Designing a minibinder against a Marseilleviridae major capsid protein

The target, the major capsid protein or possibly one domain of it: MSVYGPVPTVTTRAFLPRLATAADSITSTTTTIALDPQTEQSYWTRVGDTATVHIHLIGAALPAAAPSTRIYGNFPPLRISPSSALAAQHGVIVPMQYYVAPTLPVGSSAAARIETGFIELGSVIDGAFTPLAANLIGTIGYEFAIDATYAAQ

The starting design, a 93-residue minibinder: MKELIEKLENAKPEDIIDILVAIQFRLLALKKEYPSVDAKLLDDAIIAAQNLNYDIENAGGYSADNEKLRKQFEAVLAIARRVLVQVEAAESQ

Folding the sequences together gives this model.
Amino acid sequence: MSVYGPVPTVTTRAFLPRLATAADSITSTTTTIALDPQTEQSYWTRVGDTATVHIHLIGAALPAAAPSTRIYGNFPPLRISPSSALAAQHGVIVPMQYYVAPTLPVGSSAAARIETGFIELGSVIDGAFTPLAANLIGTIGYEFAIDATYAAQ
Amino acid sequence: MKELIEKLENAKPEDIIDILVAIQFRLLALKKEYPSVDAKLLDDAIIAAQNLNYDIENAGGYSADNEKLRKQFEAVLAIARRVLVQVEAAESQ
Repeated sequence: MSVYGPVPTVTTRAFLPRLATAADSITSTTTTIALDPQTEQSYWTRVGDTATVHIHLIGAALPAAAPSTRIYGNFPPLRISPSSALAAQHGVIVPMQYYVAPTLPVGSSAAARIETGFIELGSVIDGAFTPLAANLIGTIGYEFAIDATYAAQ
Repeated sequence: MKELIEKLENAKPEDIIDILVAIQFRLLALKKEYPSVDAKLLDDAIIAAQNLNYDIENAGGYSADNEKLRKQFEAVLAIARRVLVQVEAAESQ
């Protein structure tokens, strides 16, 4: 412990996340989900090396034939991406609340996997994460929230 | 919208991220307020602003010497101005 160490910096930033249906394009609206105007602000807070994140998304149906449910672009940037060697290789799996969602497998819990540069939506049974197919999220619209705390890069 | 564009045009580097967030939420609200404004144009504008913020965060800040960021900044201004044209047209009807 440094007697003269600085107080940890605290940064809080609002952002507007989006889901995209393809891994390779963050500039194309054909792979990006239109957001409902009622989407509340998402935000992250960084205190030293710790990130806390709140994501709230309300959206319309995904485009047909979507191949995946990943969030691209504005979350998480490198400085808010998970930092541990295991987290960097496997992501940080965190609880997710579905308010409007596809039927999940019996006995599963909704979850997100936060990785370097993107988020995957899915479910967990017995610690095993399974990504949701994008077409299951997008058939009737969706609303979900994610709250997480993790070590950040 | 016009006020936010002016703020962005005149922004200090350290303020750009927060102004872009405000622009993103204003663009999202415009979908509800102005149904006649092209929804694809609004989405394109939101995505452009998000991508710039993401890249500014990864770069550790905005600098006009960073050619990629400078080009993105000008592109965001251009698409936001196109949105403003449609908003002003809708207001005059």

The site consisted mostly of target loops, with a few strand residues. The target stretch from R13 to R18 offered hydrophobic groups at A14, F15 and L16, flanked by two arginines. Other parts of the site lay between target I26 and S42 and between N74 and R79.

The binder met this surface with two helices. On helix 2, binder I17, D18, V21 and F25 followed target R13 to L16, while binder L28 and K32 reached the loop around target P37. On helix 3, binder I47 and Q50 met target R18, and binder Y54 lay against target N74.

Every structure and outcome here reflects how a predictive model saw the interface, and none was measured in a laboratory. Each candidate was made from, and compared with, the working design, meaning the best design up to that point.

1. The first candidate combined F25→M and K40→N. Binder F25, on helix 2, had rested against target F15, L16, E40 and Q41, and binder K40, on helix 3, had hydrogen-bonded to target T29. The prediction for this pair read: probably a worse binder. The candidate could not be placed reliably on the target, so its contacts were unknown. A flexible methionine may have been a poor substitute for a flat ring, although the lysine change could also have mattered. The starting design remained the working design.

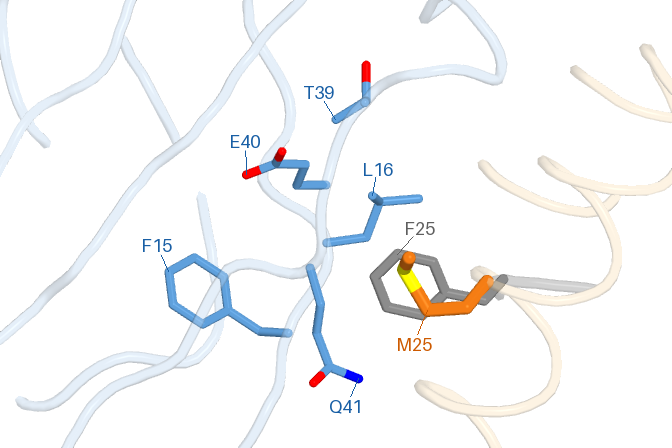
Binder F25→M beside target F15, L16, E40 and Q41, with the old side chain gray, the new one orange and target residues blue. These views use one predicted model apiece and draw its polar contacts as dashes; some don't hold up in repeat predictions, and the text doesn't count them.

2. Next came F25→Y and A64→P. The old ring had lain against target F15, L16, E40 and Q41, while A64, in a binder loop, had made no lasting contact. Note on these changes: predicted binding went up. Y25 still met target F15, L16 and Q41, and added hydrogen bonds to the backbone of target F15 and S42. Binder K31 gained a hydrogen bond to the backbone of target L35 and contact with P37, although binder I47 left target T29 and binder Y54 left target P77. Tyrosine plausibly suited the site because it kept the ring while offering a hydroxyl to exposed backbone. Proline may have stiffened the binder loop, and the two effects could not be separated. Both changes entered the working design.

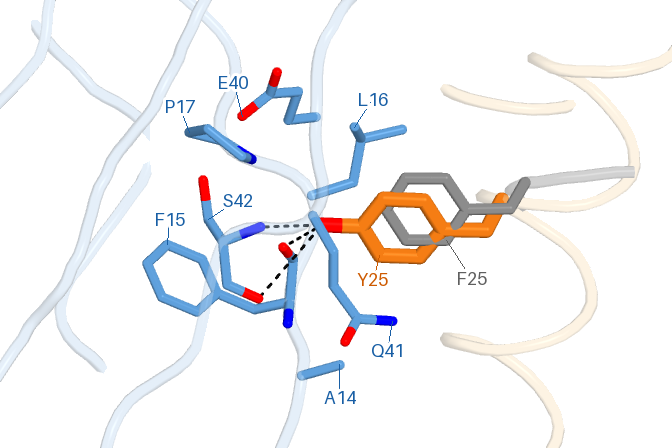
Binder F25→Y among target F15, L16, Q41 and S42.

3. This candidate carried K31→F and E57→W. Binder K31, on helix 2, had bonded to the backbone of target L35 and touched P37. In the working design, E57 of helix 3 had touched target P77 and formed a salt bridge with target R79. The computed annotation was affinity-reducing. F31 found no steady partner, while W57 settled against target W44 and P76. The added aromatic contact apparently did not repay the loss of a hydrogen bond and a charge pair. Neither change was kept.

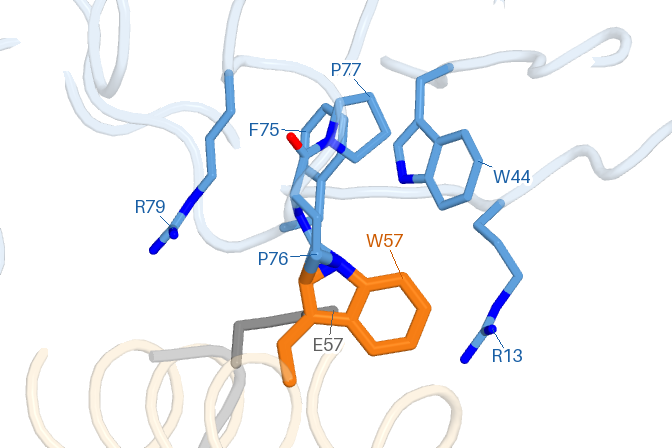
Binder E57→W with target W44, P76, P77 and R79.

4. The changes D43→E and N53→D both lay on helix 3. Binder D43 had only grazed target A34, and binder N53 had held no steady contact. The prediction here: probably a better binder. E43, longer by one methylene, now rested on target A34, while D53 stayed off the target. Binder Y25, I47 and E57 gained contact with target Q38, T29 and P76, respectively, as contacts with target P37 and T32 fell away. The extra reach of glutamate may have helped seat the helix, but an indirect contribution from D53 remained possible. Both changes were carried forward.

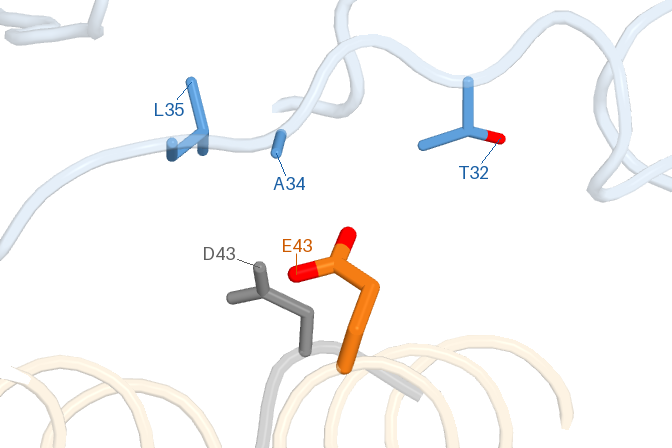
Binder D43→E near target T32, A34 and L35.

5. On helix 2, V21→F was paired with Y25→A. Binder V21 had touched target A14 and F15. Y25 had made its hydrogen bonds to the target backbone while lying against F15, L16, Q38 and Q41. Note on this pair: predicted binding went down sharply. The binder shifted, with F21 covering target A14, F15 and L16, and A25 scarcely reaching L16. Helix 3 made new polar contacts, including a salt bridge from binder E43 to target R18. Neither these nor a ring one helical turn away seemed able to replace the tyrosine. The working design stood.

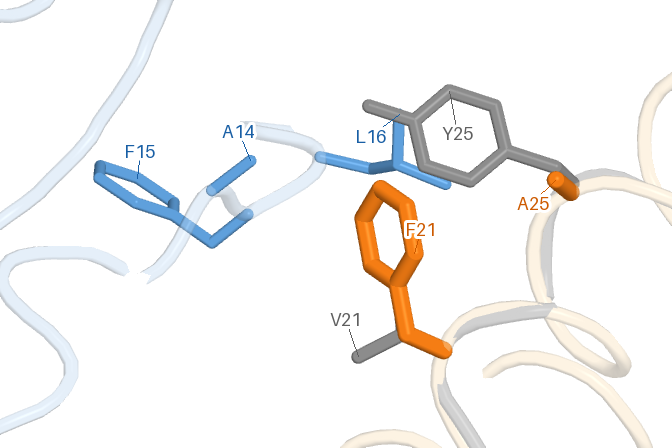
Binder Y25→A and V21→F beside target A14, F15 and L16, with the old binder laid onto the new pose.

6. Two neighbors became methionine in Q24→M and Y25→M. Binder Q24 had leaned on target L16, next to the hydrogen bonds from Y25 to target F15 and S42. The annotation was strongly affinity-reducing in the model. No dependable bound arrangement emerged. Methionine has neither ring nor hydroxyl, which probably mattered at position 25, though the effect at position 24 was not isolated. Both changes were dropped.

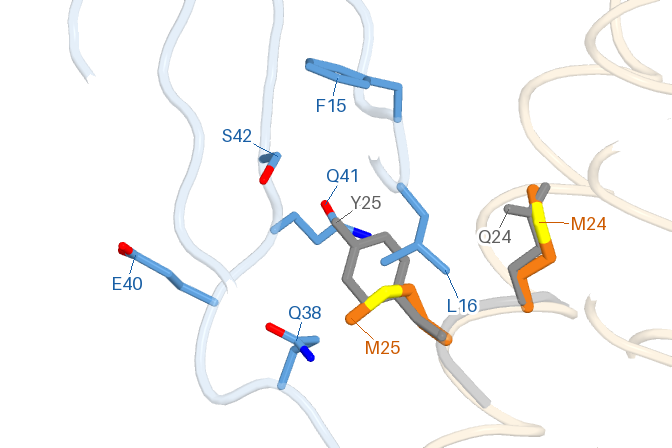
Binder Y25→M and Q24→M, laid onto the earlier pose, near target F15, L16, Q41 and S42.

7. The candidate with Y25→D and L28→W altered successive turns of helix 2. Y25 had bridged target F15 and S42, and binder L28 had nestled against target L16, L35 and D36. The prediction read: probably a much worse binder. The binder took a different pose, in which D25 had no lasting contact and W28 lay on target A14 and L16. A short, charged side chain likely suited the hydrophobic patch poorly, and tryptophan may have been too large for the leucine's place. The candidate was set aside.

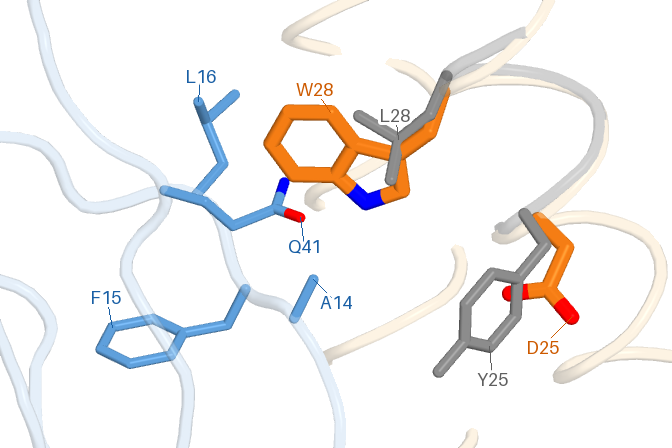
Binder Y25→D and L28→W with target A14, F15, L16 and Q41, the old binder laid onto the new pose.

8. Helix 3 received Q50→F and N58→D. Binder Q50 had hydrogen-bonded to the backbone of target L16 and to target R18, against which it also lay. Binder N58 had just brushed target R79. Note on the two changes: modelled binding fell steeply. F50 still touched R18 but made neither hydrogen bond, and D58 had no steady partner. Binder Y25, L28 and E57 also lost contact with target Q38, L16 and P76, respectively. Losing the glutamine amide was a likely cause, since a phenyl ring cannot satisfy the same polar groups, though D58 may have shared the blame. Neither was retained.

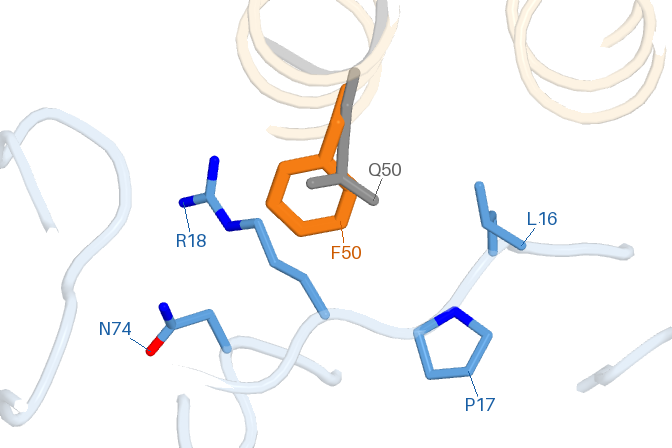
Binder Q50→F beside target L16, P17, R18 and N74.

9. Here Y25→A and Q50→N shortened a side chain on each helix. Both old residues had bonded to the target backbone, Y25 at F15 and S42, and Q50 at L16. The predicted effect was strongly affinity-reducing. The model could not settle on a placement. Asparagine kept an amide but may have lacked the reach, although removing the tyrosine could have been enough by itself. The working design was unchanged.

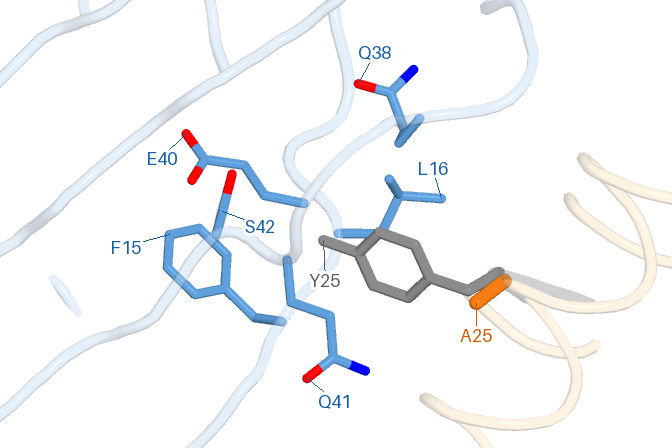
Binder Y25→A, laid onto the earlier pose, with target F15, L16, Q38, Q41 and S42.

10. K32→M on helix 2 came with E43→P on helix 3. Binder K32 had made only glancing contact with target P37, and binder E43 had rested on target A34. The computed verdict: probably a far worse binder. There was no trustworthy complex to inspect. Proline lacks the backbone NH that a helix uses for hydrogen bonding, so distortion of helix 3 was a reasonable suspicion. Both changes were discarded.

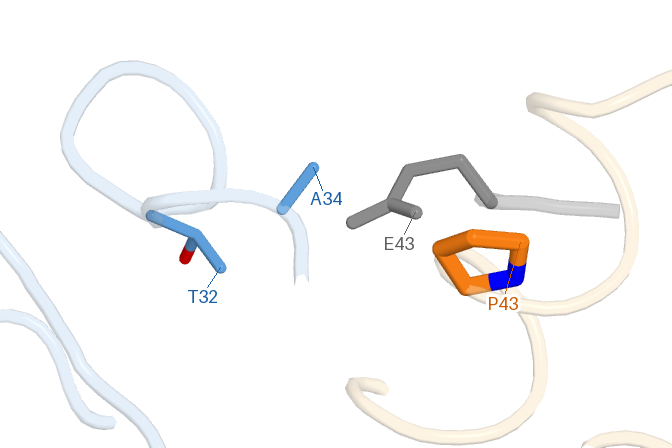
Binder E43→P, laid onto the earlier pose, near target T32 and A34.

11. The next pair was K31→I and I47→W. Binder K31 had bonded to the backbone of target L35, and I47, on helix 3, had touched target T29. Note on this candidate: expected binding went down. I31 only skimmed L35, while W47 lay against target R18 and T32. An isoleucine side chain cannot donate the lysine's hydrogen bond, and the relocated contacts at position 47 apparently did not compensate. The working design stayed as it was.

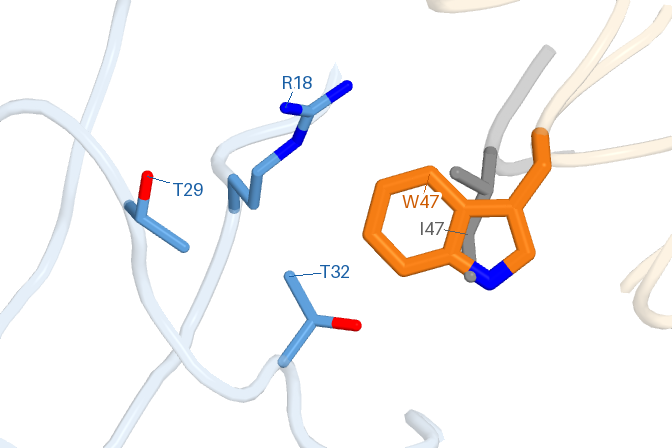
Binder I47→W with target R18, T29 and T32.

12. K31→F appeared again, now with N51→H on helix 3. Both old residues had made hydrogen bonds, K31 to the backbone of target L35 and N51 to target R18. The modelled annotation was strongly affinity-reducing. Neither new side chain held a steady contact. Gains elsewhere, including a salt bridge from binder K32 to target D36, seemed insufficient to offset the lost bonds. Neither change went forward.

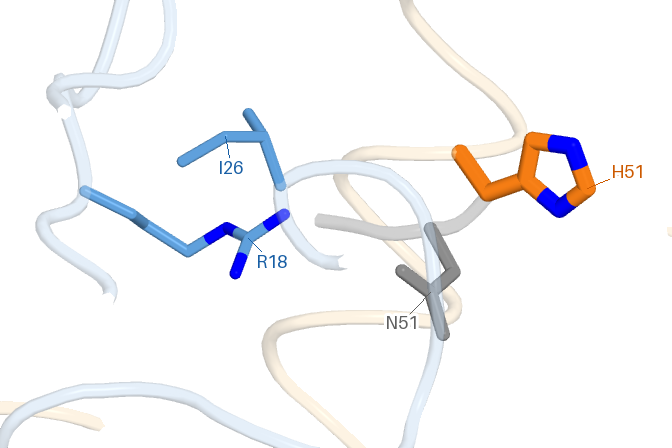
Binder N51→H near target R18 and I26.

13. I46→F and I47→L altered adjacent hydrophobic residues of helix 3. Binder I46 had scarcely reached target L16, and binder I47 had sat against target T29. The prediction read: probably a much worse binder. F46 made fuller contact with target L16 and L35, but L47 only grazed target R18, T31 and T32, and binder Y54 lost target I26. Added bulk or altered branching may have disturbed the fit further along the helix. The pair was not kept.

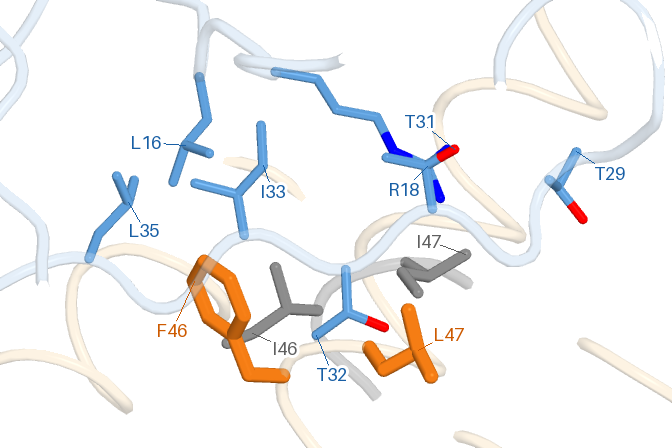
Binder I47→L and I46→F among target L16, R18, T29, T32 and L35.

14. Leucine entered helix 2 twice, through Q24→L and Y25→L. Both old residues had touched target L16, and Y25 had also bonded to target F15 and S42. Note on the leucines: predicted binding dropped greatly. The binder's position on the target became uncertain. As with the methionines, hydrophobic character alone seemed inadequate at this pair of positions. The working design remained in place.

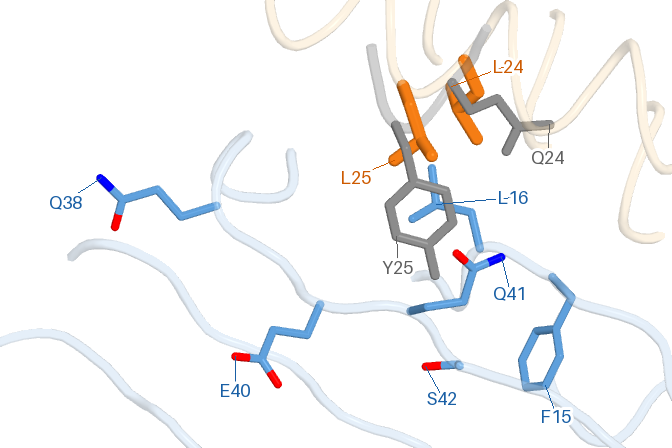
Binder Y25→L and Q24→L with target F15, L16, Q38, Q41 and S42.

15. This candidate joined I17→V with K32→M, both on helix 2. Binder I17 had lain along target R13, and binder K32 had lightly touched target P37. The computed annotation was affinity-reducing. V17 kept the R13 contact, and M32 now rested on target P37, as did binder L28 and K31. Meanwhile binder Y25, L28 and E57 lost target Q38, L16 and P76, respectively. Contacts at the changed positions did not explain the result, though the losses elsewhere may have contributed. Neither change was adopted.

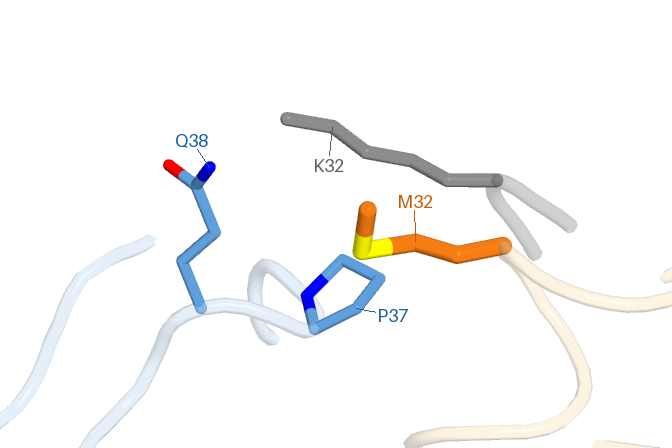
Binder K32→M beside target P37 and Q38.

16. V21→M on helix 2 accompanied N58→D on helix 3. Binder V21 had met target A14 and F15, and binder N58 had brushed target R79. The prediction: probably a far worse binder. M21 kept the same partners, and D58 lightly touched target L78 and R79. Binder Y25 lost target Q38, and binder E57 lost target P76. These modest differences did not account well for so large a drop. Crowding at position 21 or an unfavorable charge beside binder E57 was possible. The candidate was set aside.

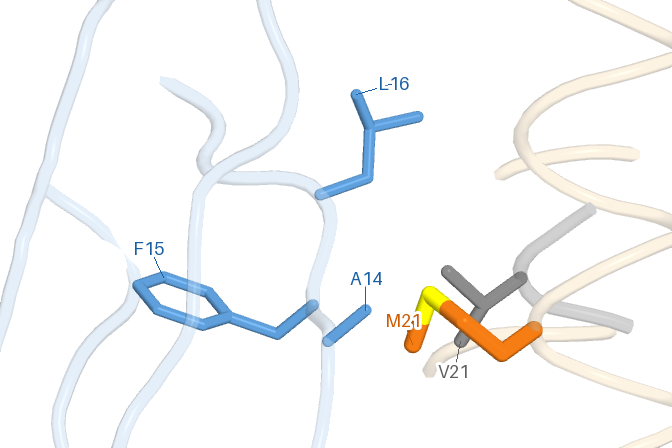
Binder V21→M with target A14, F15 and L16.

The best design overall was candidate 4, which carried F25→Y, D43→E, N53→D and A64→P. It was predicted to bind far better than the starting design, and its interface was modelled with confidence.

Its sequence: MKELIEKLENAKPEDIIDILVAIQYRLLALKKEYPSVDAKLLEDAIIAAQNLDYDIENAGGYSPDNEKLRKQFEAVLAIARRVLVQVEAAESQ

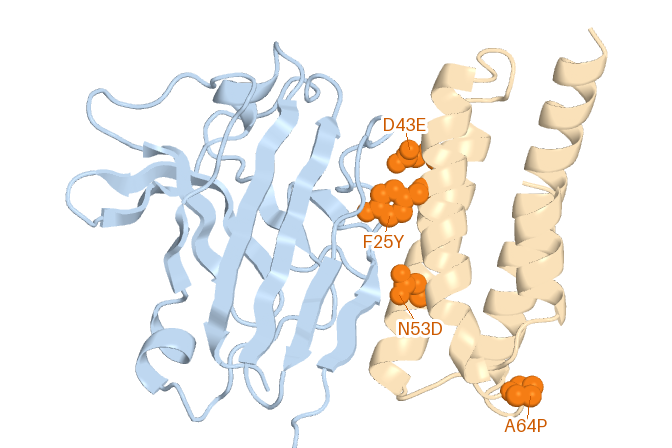
The whole final complex, with the target pale blue, the binder pale orange and the side chains that differ from the start as orange spheres.

On helix 2, the predictions favored tyrosine at binder position 25, with its ring against target F15 and L16 and hydrogen bonds to the backbone of target F15 and S42. Around it they favored modest aliphatic side chains at binder I17, V21 and L28, along with Q24 against target L16. Polar contacts flanked this patch, with binder D18 pairing with target R13 and binder K31 bonding to the backbone of target L35.

On helix 3, the favored design presented amides at Q50 and N51 to target R18, with Q50 also reaching the backbone of target L16. Binder E43, I47 and E57 rested on target A34, T29 and P76, respectively. Binder Y54 spread across target R18, I26 and N74 to P76 and bonded to the backbone of N74, although neither it nor binder D18 was ever varied.

The predictions disfavored candidates that removed the ring at position 25, gave up the hydrogen bonds of K31, Q50 or N51, enlarged positions 21, 28, 46 or 47, or placed proline at 43 or aspartate at 58. Because changes always came in pairs, these preferences remained inferences about individual residues. Overall, the predictions favored closely fitted hydrophobic groups combined with hydrogen bonds to the target's loop backbone over additional hydrophobic bulk.